# Shaping a minibinder against a Bacillota resolvase

A tyrosine sits in a short loop between two strands of the target, a resolvase from Bacillota, with hydrophobic side chains on either side. A 90-residue minibinder meets this site. All structures and outcomes here come from computational predictions of the interface, not from measurement.

Target: MTTEELYELQEDGNLGYACVYKKGDNGIHTDYMFPMTAENIANFIGKNAYTADKIIMTDMCDRLICESIYGGFIMTCPNQKLCRDIIPHLAPIQQGEKEPKDFPVATREEMEALWHSEEEAVMQAEFRML

Starting binder: MKEYKDLSPEERKEAKKKMKEALEIYFERAAEGFSEEERKELKEIFDIAINGLAKIKSVEEAKKVLEKVNERLVNFGVFLGNGLLYRFIR

Predicted structure:
């Protein structure tokens, strides 16, 4: 994902983490980042339905947004409004009526690399403000 | 993935057993952080799902059971997707 795409991913708010635990990976997980909208959550669960044992999604403060187990066929979402908003997107995918849509997803490593480069640029700019 | 109608009686019994066990395990996780009163209501809803699924004769009957309980489960931030059946029916 390009630098511009990573900036765009952050622009519309609600960036969060999705930690995916794949079947057979002995508790090892891969971390992704994307805006935690109802549509994005539903499509991400749908794309990972048959390969993931569990997906844990949090905000940037590590507060639970959504947990999906058994490939998303059991979902916990403590925010009732978000839970109700996810269902219309997720249920058609689970019923085979609709394929999960592609959408921009960063790895945690990509996003952290961006933040590191921004920190370096700020430090360099501060040294030059003399 | 097999259709439910194509399962043998033994395969149907095993799928229902697995669904029951999954729902029992998940109830304990879903109930964390709720008051004793809320936990009691959530358990009643999960028991309706478990008992209803034990009696199904078709996927359509299972979908109806899940739709009924989901109307109440969303008030606890819980959703039981129709894919649950295909997870354990194949």
């Amino acid at each position: 994902m390009t630098t511009e795409e990573l900036y765009e991913l952050q622009e519309d708010g609600n960036l969060g983490y999705a930690c995916v635990y794949k079947k057979g990976d002995n508790g090892i997980h891969t971390d992704y980042m994307f805006p935690m909208t109802a549509e994005n959550i539903a499509n991400f669960i749908g794309k990972n339905a048959y390969t993931a044992d569990k997906i844990i999604m949090t905000d940037m403060c590590d507060r639970l947004i959504c947990e999906s187990i058994y490939g998303g066929f059991i979902m916990t979402c403590p925010n009732q409004k978000l839970c109700r908003d996810i269902i219309p997107h997720l249920a058609p995918i689970q019923q085979g009526e609709k394929e999960p849509k592609d959408f921009p997803v960063a790895t945690r490593e990509e996003m952290e690399a961006l933040w590191h480069s921004e920190e370096e640029a700020v430090m360099q700019a501060e040294f030059r403000m003399l | 993935m097999k259709e439910y109608k194509d399962l043998s009686p033994e395969e149907r019994k095993e799928a229902k057993k697995k669904m029951k066990e999954a729902l029992e395990i998940y109830f304990e996780r879903a109930a964390e952080g709720f008051s004793e009163e809320e936990r009691k209501e959530l358990k009643e809803i999960f028991d309706i799902a478990i008992n209803g699924l034990a009696k199904i004769k078709s996927v359509e009957e299972a979908k109806k059971v899940l739709e009924k309980v989901n109307e109440r489960l969303v008030n606890f931030g819980v959703f039981l997707g129709n894919g649950l059946l295909y997870r354990f029916i194949r």

Each variant is built on the running best, initially the starting binder, and compared with it. Changes always refer to the binder and are dropped unless stated otherwise.

## The loop between helices 3 and 4

Is there any predicted binding benefit from Phe79→Glu + Gly81→Arg?

Result: None, the pair is a liability. Both original loop residues form backbone hydrogen bonds with a target strand, and Phe79 rests against target Met75, Ile87 and Leu90. The variant cannot be placed reliably, perhaps because charges suit this greasy patch poorly.

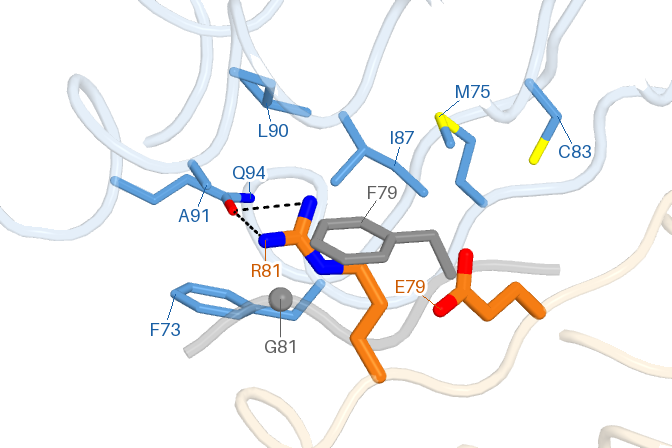
Phe79→Glu + Gly81→Arg, with old side chains gray, new ones orange, and target residues including Phe73, Met75 and Ile87 blue. The close-ups each come from a single predicted structure, whose polar contacts are dashed; the text follows the consensus of the predictions, so the two can differ.

Would Val78→Ile + Phe79→Lys be expected to bind better or worse?

Result: Worse. Binder Val78 only grazes target Met75 and Cys83, so losing the neighboring aromatic ring seems the likelier cause, though no dependable pose shows this.

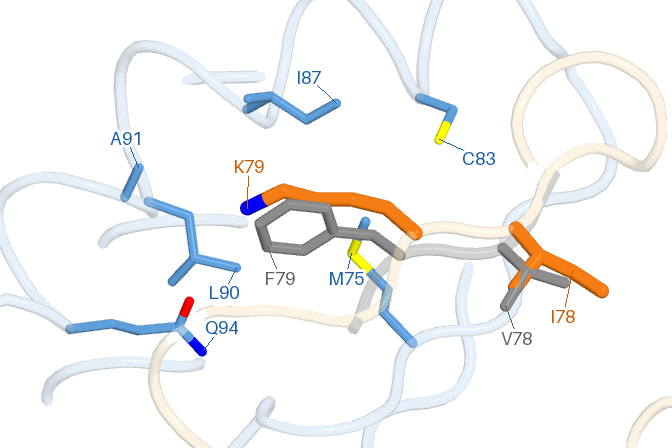
Val78→Ile + Phe79→Lys near target Met75, Cys83 and Ile87.

Does Val74→Gln + Gly81→His help or hurt modelled binding?

Result: It hurts. Binder Val74 lies against target Cys83 and Arg84, while Gly81 bonds to target Phe73. The new arrangement is uncertain, and either added polarity or added bulk could be responsible.

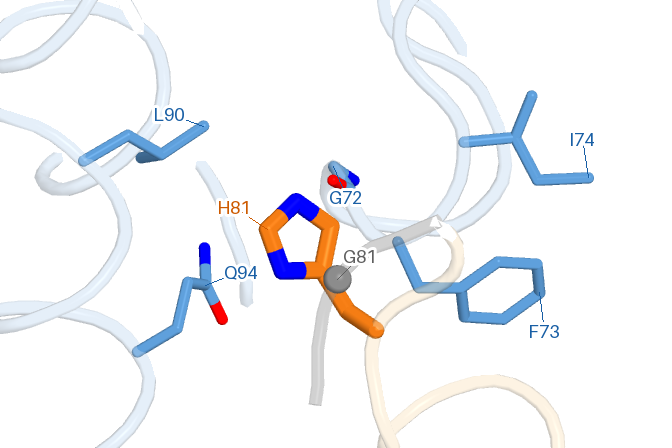
Gly81→His near target Phe73 and Gln94.

Up, down or flat: predicted binding after Phe79→Met + Gly81→His?

Result: Down, with no trustworthy pose. Methionine stays hydrophobic but lacks a ring, and histidine restricts the backbone more than glycine does. Either might disturb pairing with the target strand.

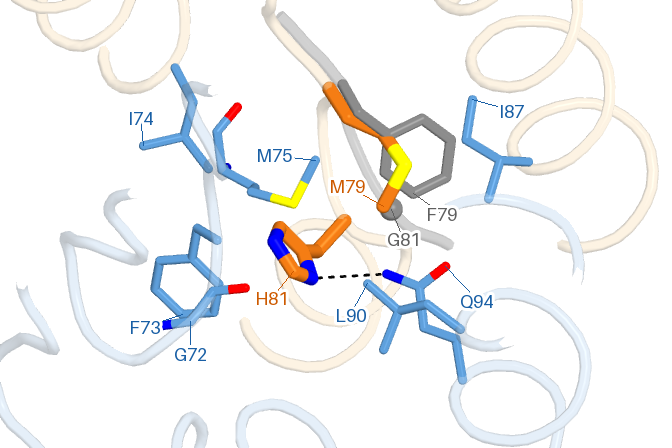
Phe79→Met + Gly81→His near target Phe73, Met75 and Leu90.

What does Gly77→Leu + Phe88→Val do to predicted affinity?

Result: It reduces it. Binder Gly77 shares a backbone hydrogen bond with target Cys77, and Phe88 leans on target Tyr70, the loop tyrosine. Both contacts may suffer, but the variant's placement is unresolved.

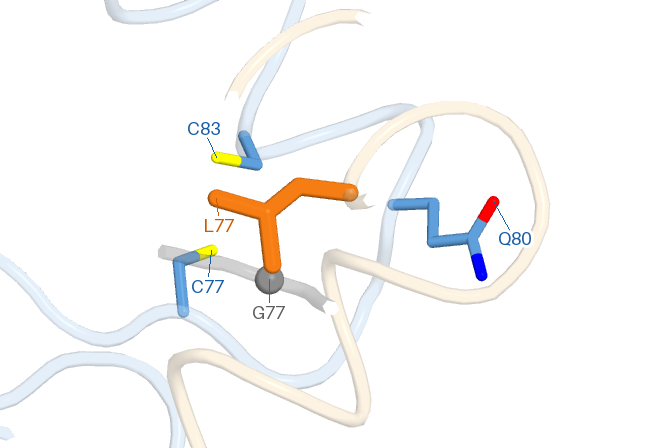
Gly77→Leu, overlaid on the earlier pose, near target Cys77, Gln80 and Cys83.

Does Phe76→Glu + Leu80→Arg improve computed binding?

Result: No, it makes it worse. Binder Phe76 has no lasting target contact, whereas Leu80 covers target Ile74. No reliable pose emerges, plausibly because charged residues replace hydrophobic ones.

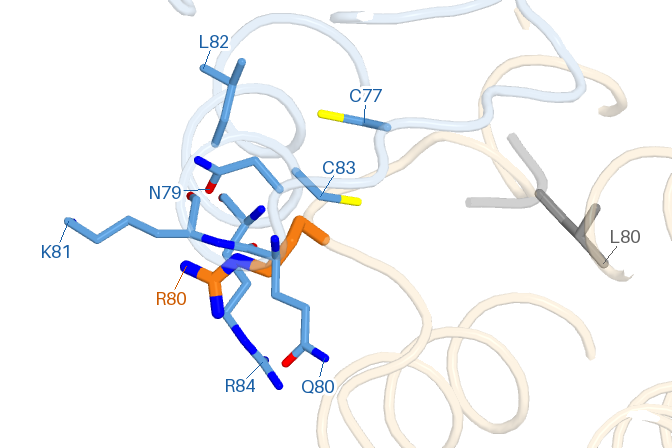
Leu80→Arg, overlaid on the earlier pose, near target Cys77, Gln80 and Arg84.

## The helices around the loop

Any predicted benefit from Val74→Ala + Arg87→Trp?

Result: Yes, and this becomes the running best. Binder Arg87 touched target Phe73 but sat near the like charge of target Lys23. Tryptophan instead meets target Tyr50 and Tyr70, while the shortened Ala74 just brushes target Arg84. Binder Arg29 also no longer sits close to target Lys54. Aromatic packing and reduced repulsion may both contribute.

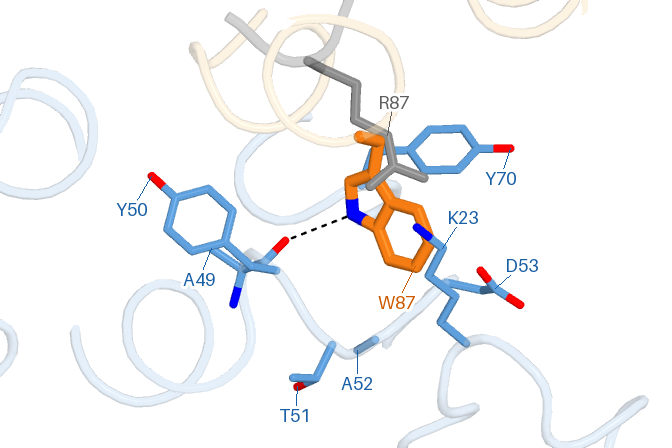
Arg87→Trp near target Lys23, Tyr50 and Tyr70.

Should Phe46→Trp + Gly81→Gln bind better or worse in the prediction?

Result: Worse. Binder position 46 makes no consistent target contact either way. Gln81 adds a hydrogen bond to target Ser68 and packing around target Phe73, which glycine only skims in the running best. These contacts do not explain the decline.

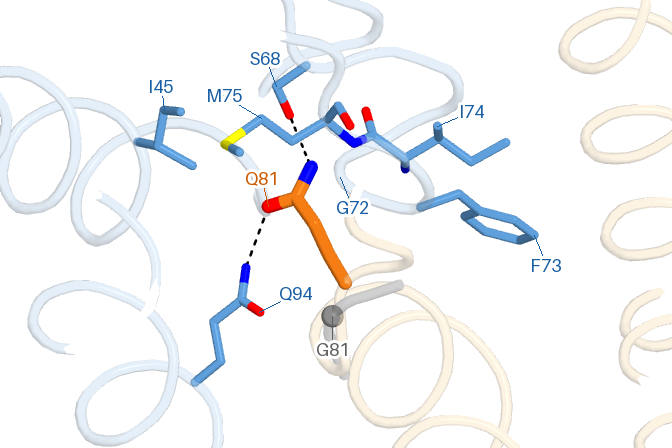
Gly81→Gln near target Ser68, Phe73 and Met75.

Does Ala22→Met + Phe76→Asn help or hurt predicted binding?

Result: It hurts badly, leaving no credible pose. Binder Ala22, in helix 1, sits against target Tyr70, where methionine may not fit. Phe76 hardly reaches target Gln80, but could support the binder's own fold.

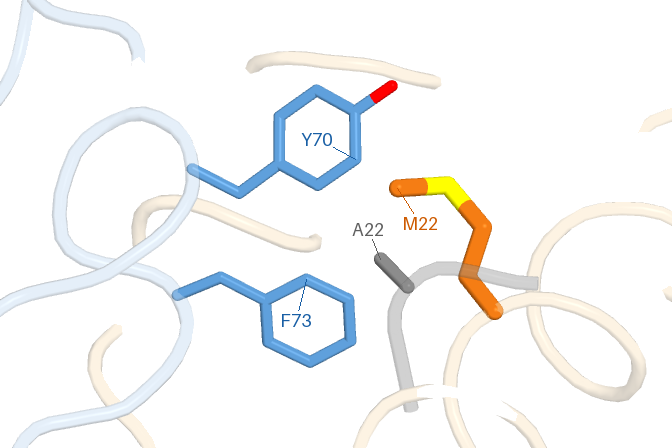
Ala22→Met near target Tyr70 and Phe73.

Is modelled binding up, down or flat after Ala22→Gly + Phe46→Leu?

Result: Down. Without its methyl group, binder position 22 nearly loses target Tyr70, and position 46 still lacks a steady partner. Glycine also tends to destabilize helices, which may add to the cost.

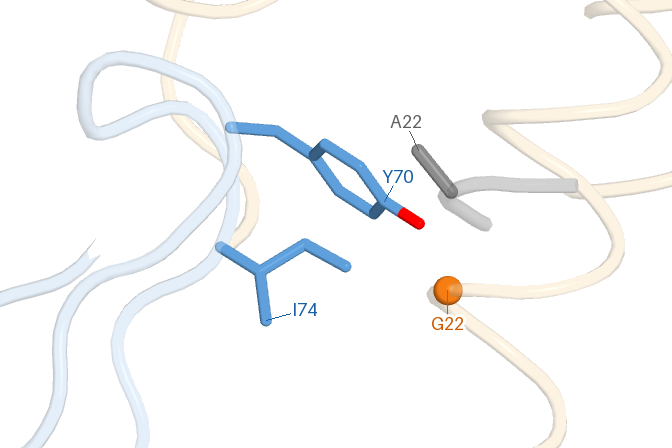
Ala22→Gly near target Tyr70 and Ile74.

What does Ala22→Ile + Tyr26→Trp do to expected affinity?

Result: It lowers it. Ile22 still meets target Tyr70. Trp26 lies across target Glu67, Ile69 and Ile74 but gives up tyrosine's hydrogen bonds to the backbone of target Ile69 and Tyr70. Enlarging both residues may crowd this helix face.

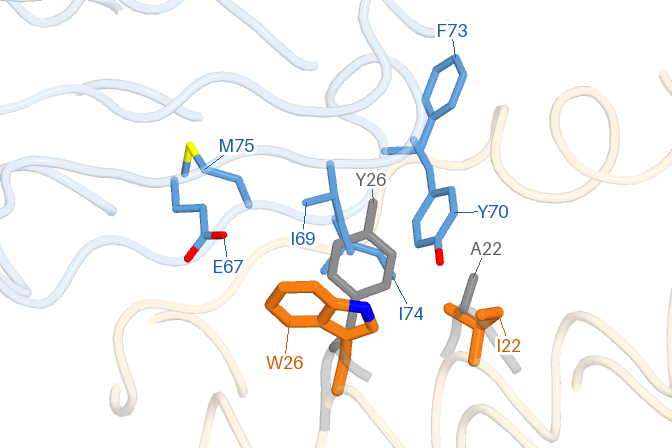
Ala22→Ile + Tyr26→Trp near target Glu67, Ile69 and Tyr70.

Does Val78→Ser + Asn82→Lys improve predicted binding?

Result: No, it weakens it. Ser78, like valine, only skims the target, and Lys82 firms up a faint contact with target Gln95. The binder shifts, but the contacts offer no clear cause.

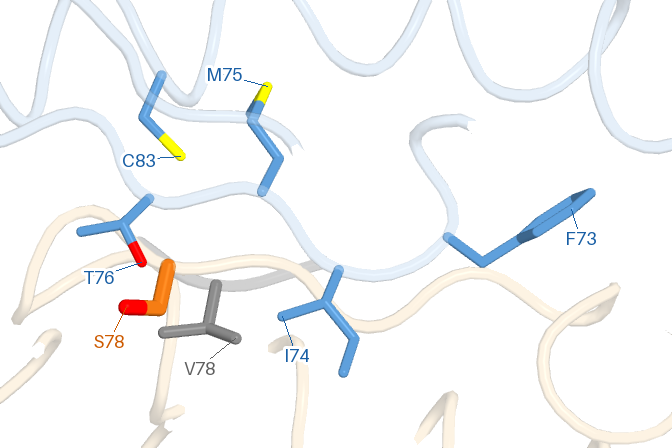
Val78→Ser near target Met75, Thr76 and Cys83.

Is any binding benefit predicted from Tyr26→Ile + Leu84→Phe?

Result: Yes, a large one, and both changes carry forward. Ile26 trades tyrosine's hydrogen bonds for hydrophobic contact with target Ile69 and Ile74. Phe84 settles on target Gly71, whereas leucine merely grazed target Tyr70. The binder repositions, laying its Arg29 along target Glu67, Ile69 and Ile74. A closer overall fit is a reasonable explanation, though neither change can take sole credit.

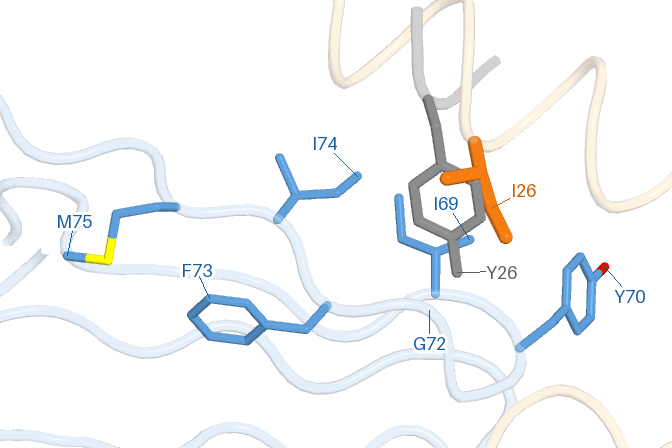
Tyr26→Ile near target Ile69, Tyr70 and Ile74.

## The face of helix 4

Would Tyr86→Gln + Trp87→Met be expected to bind better or worse?

Result: Far worse. Gln86 loses target Tyr50. Trp87 spanned target Lys23, Tyr50, Ala52, Asp53 and Tyr70 and bonded to the backbone of target Ala49, while methionine keeps only Tyr70. Binder Asn82 also loses its backbone bond to target Gln94, suggesting that helix 4 loosens.

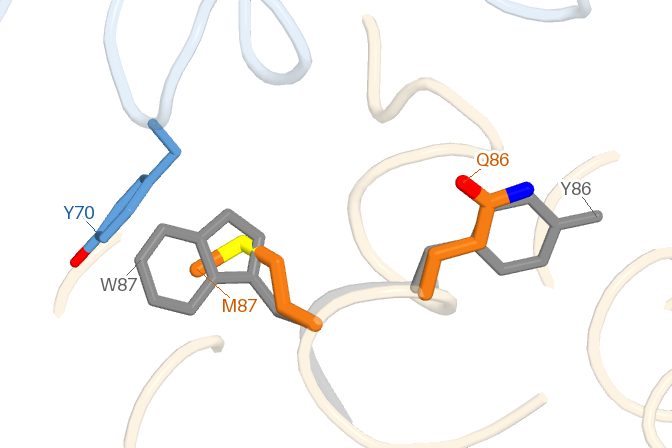
Tyr86→Gln + Trp87→Met near target Tyr70, with the old binder overlaid on the new pose.

Does Ile26→Trp + Trp87→Ala help or hurt computed binding?

Result: It hurts greatly. Trp26 retains target Ile69 and Ile74, but Ala87 holds none of tryptophan's contacts, probably because it is too short. The binder moves and loses its Arg29 packing.

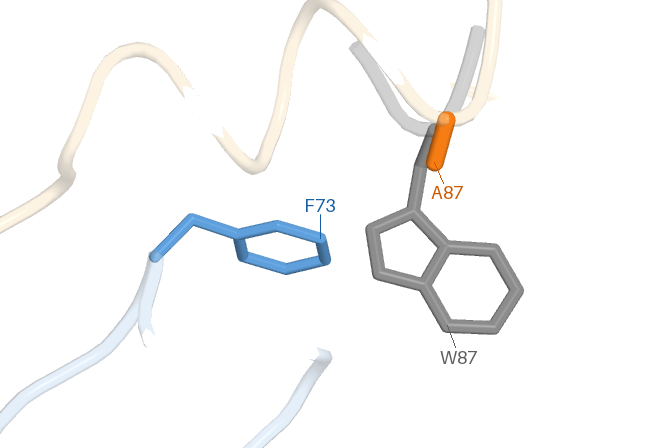
Trp87→Ala near target Phe73, with the old binder overlaid on the new pose.

Up, down or flat: predicted binding after Gly77→Phe + Phe84→Trp?

Result: Sharply down. The backbone bond from binder position 77 switches from target Met75 to Cys77, and Trp84 leaves target Gly71 for Tyr70 and Phe73. Binder Arg29 again loses its packing. The added bulk may push the binder out of register.

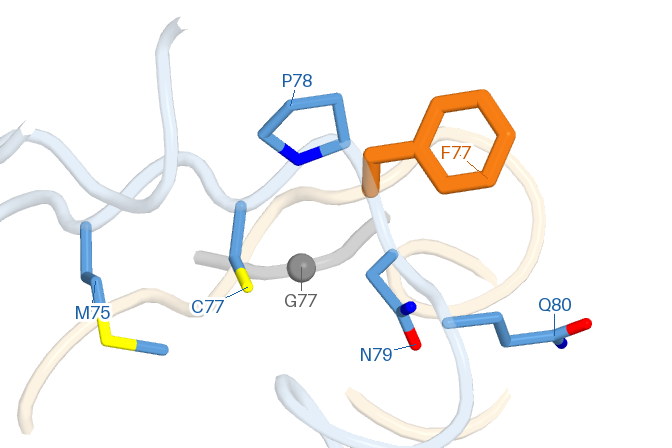
Gly77→Phe near target Met75, Cys77 and Gln80.

What does Gly83→Ala + Trp87→Arg do to predicted affinity?

Result: It raises it, giving a new running best. Ala83 nestles against target Ala49, Tyr50 and Gly71, which glycine scarcely reached. Arg87 keeps target Tyr70, hydrogen-bonds to the backbone of target Ala49, Tyr50 and Ala52, and forms a salt bridge with target Asp53. The starting binder's arginine lacked these partners, so its value probably depends on the pose, although its share of this gain is not isolated.

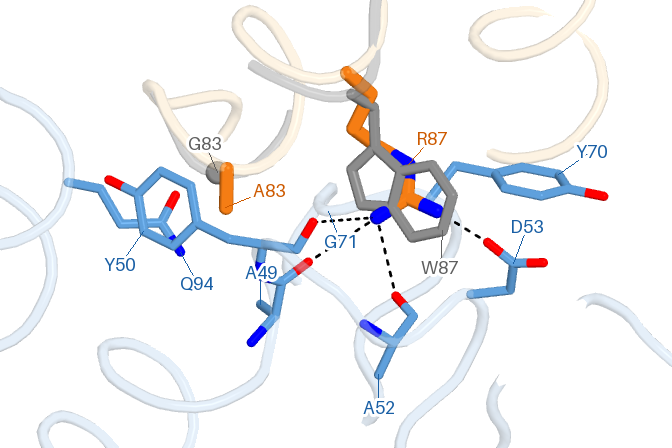
Gly83→Ala + Trp87→Arg near target Ala49, Tyr50 and Asp53.

Does Phe84→Leu + Tyr86→Ile improve modelled binding?

Result: No, it makes it much worse. Leu84 meets target Ile74 instead of Gly71, and Ile86 loses target Tyr50. The binder shifts, regaining some starting hydrogen bonds but shedding packing from its Ile25 and Arg29. One or both rings may help hold the pose.

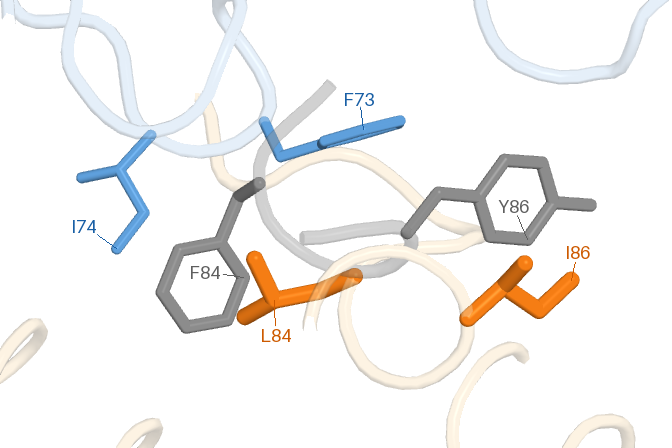
Phe84→Leu + Tyr86→Ile near target Phe73 and Ile74, with the old binder overlaid on the new pose.

Any expected binding benefit from Phe84→Val + Arg87→Met?

Result: None, the pair is a major liability. Val84 still touches target Gly71, but binder Ala83 no longer does. Met87 retains target Tyr70 without arginine's hydrogen bonds or salt bridge, a likely part of the loss.

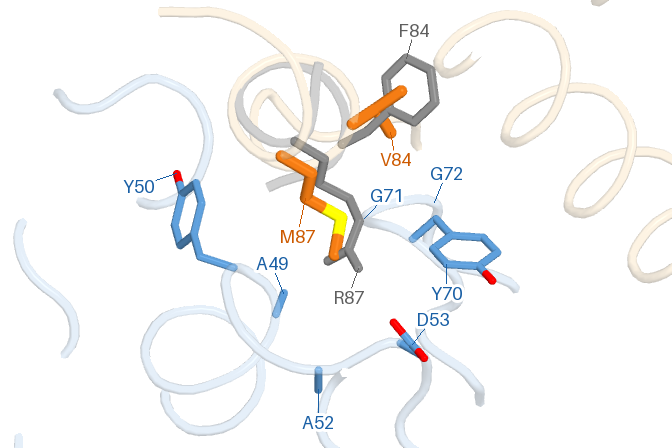
Phe84→Val + Arg87→Met near target Asp53, Tyr70 and Gly71.

## The whole interface

The best design carries Tyr26→Ile + Val74→Ala + Gly83→Ala + Leu84→Phe, with position 87 back at arginine. Its predicted binding is far better than the starting binder's, and its interface is modelled with confidence.

Final binder: MKEYKDLSPEERKEAKKKMKEALEIIFERAAEGFSEEERKELKEIFDIAINGLAKIKSVEEAKKVLEKVNERLANFGVFLGNAFLYRFIR

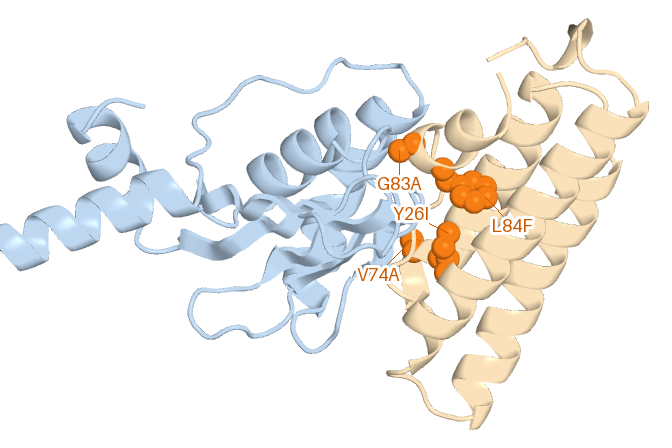
The final complex, with the target pale blue, the binder pale orange, and side chains that differ from the start as orange spheres.

Because the changes came in pairs, preferences at single positions are inferences. On binder helix 1, the predictions favor a small Ala22 against target Tyr70, a branched hydrophobic Ile26 on target Ile69 and Ile74, and Arg29 forming a salt bridge with target Glu67. In the loop, they favor glycine at 77 and 81 and phenylalanine at 79, with the backbone bonding to target Met75 and Phe73.

On helix 4, they favor Asn82 bonding to target Gln94, Ala83 and Phe84 over target Gly71, and an aromatic Tyr86 against target Tyr50. Binder position 87 appears to need reach and a hydrogen-bond donor, which arginine supplies along with a charge to match target Asp53.

The predictions argue against charged or larger replacements in the binder's loop, tryptophan at 26, smaller aliphatic residues or tryptophan at 84, and methionine or alanine at 87.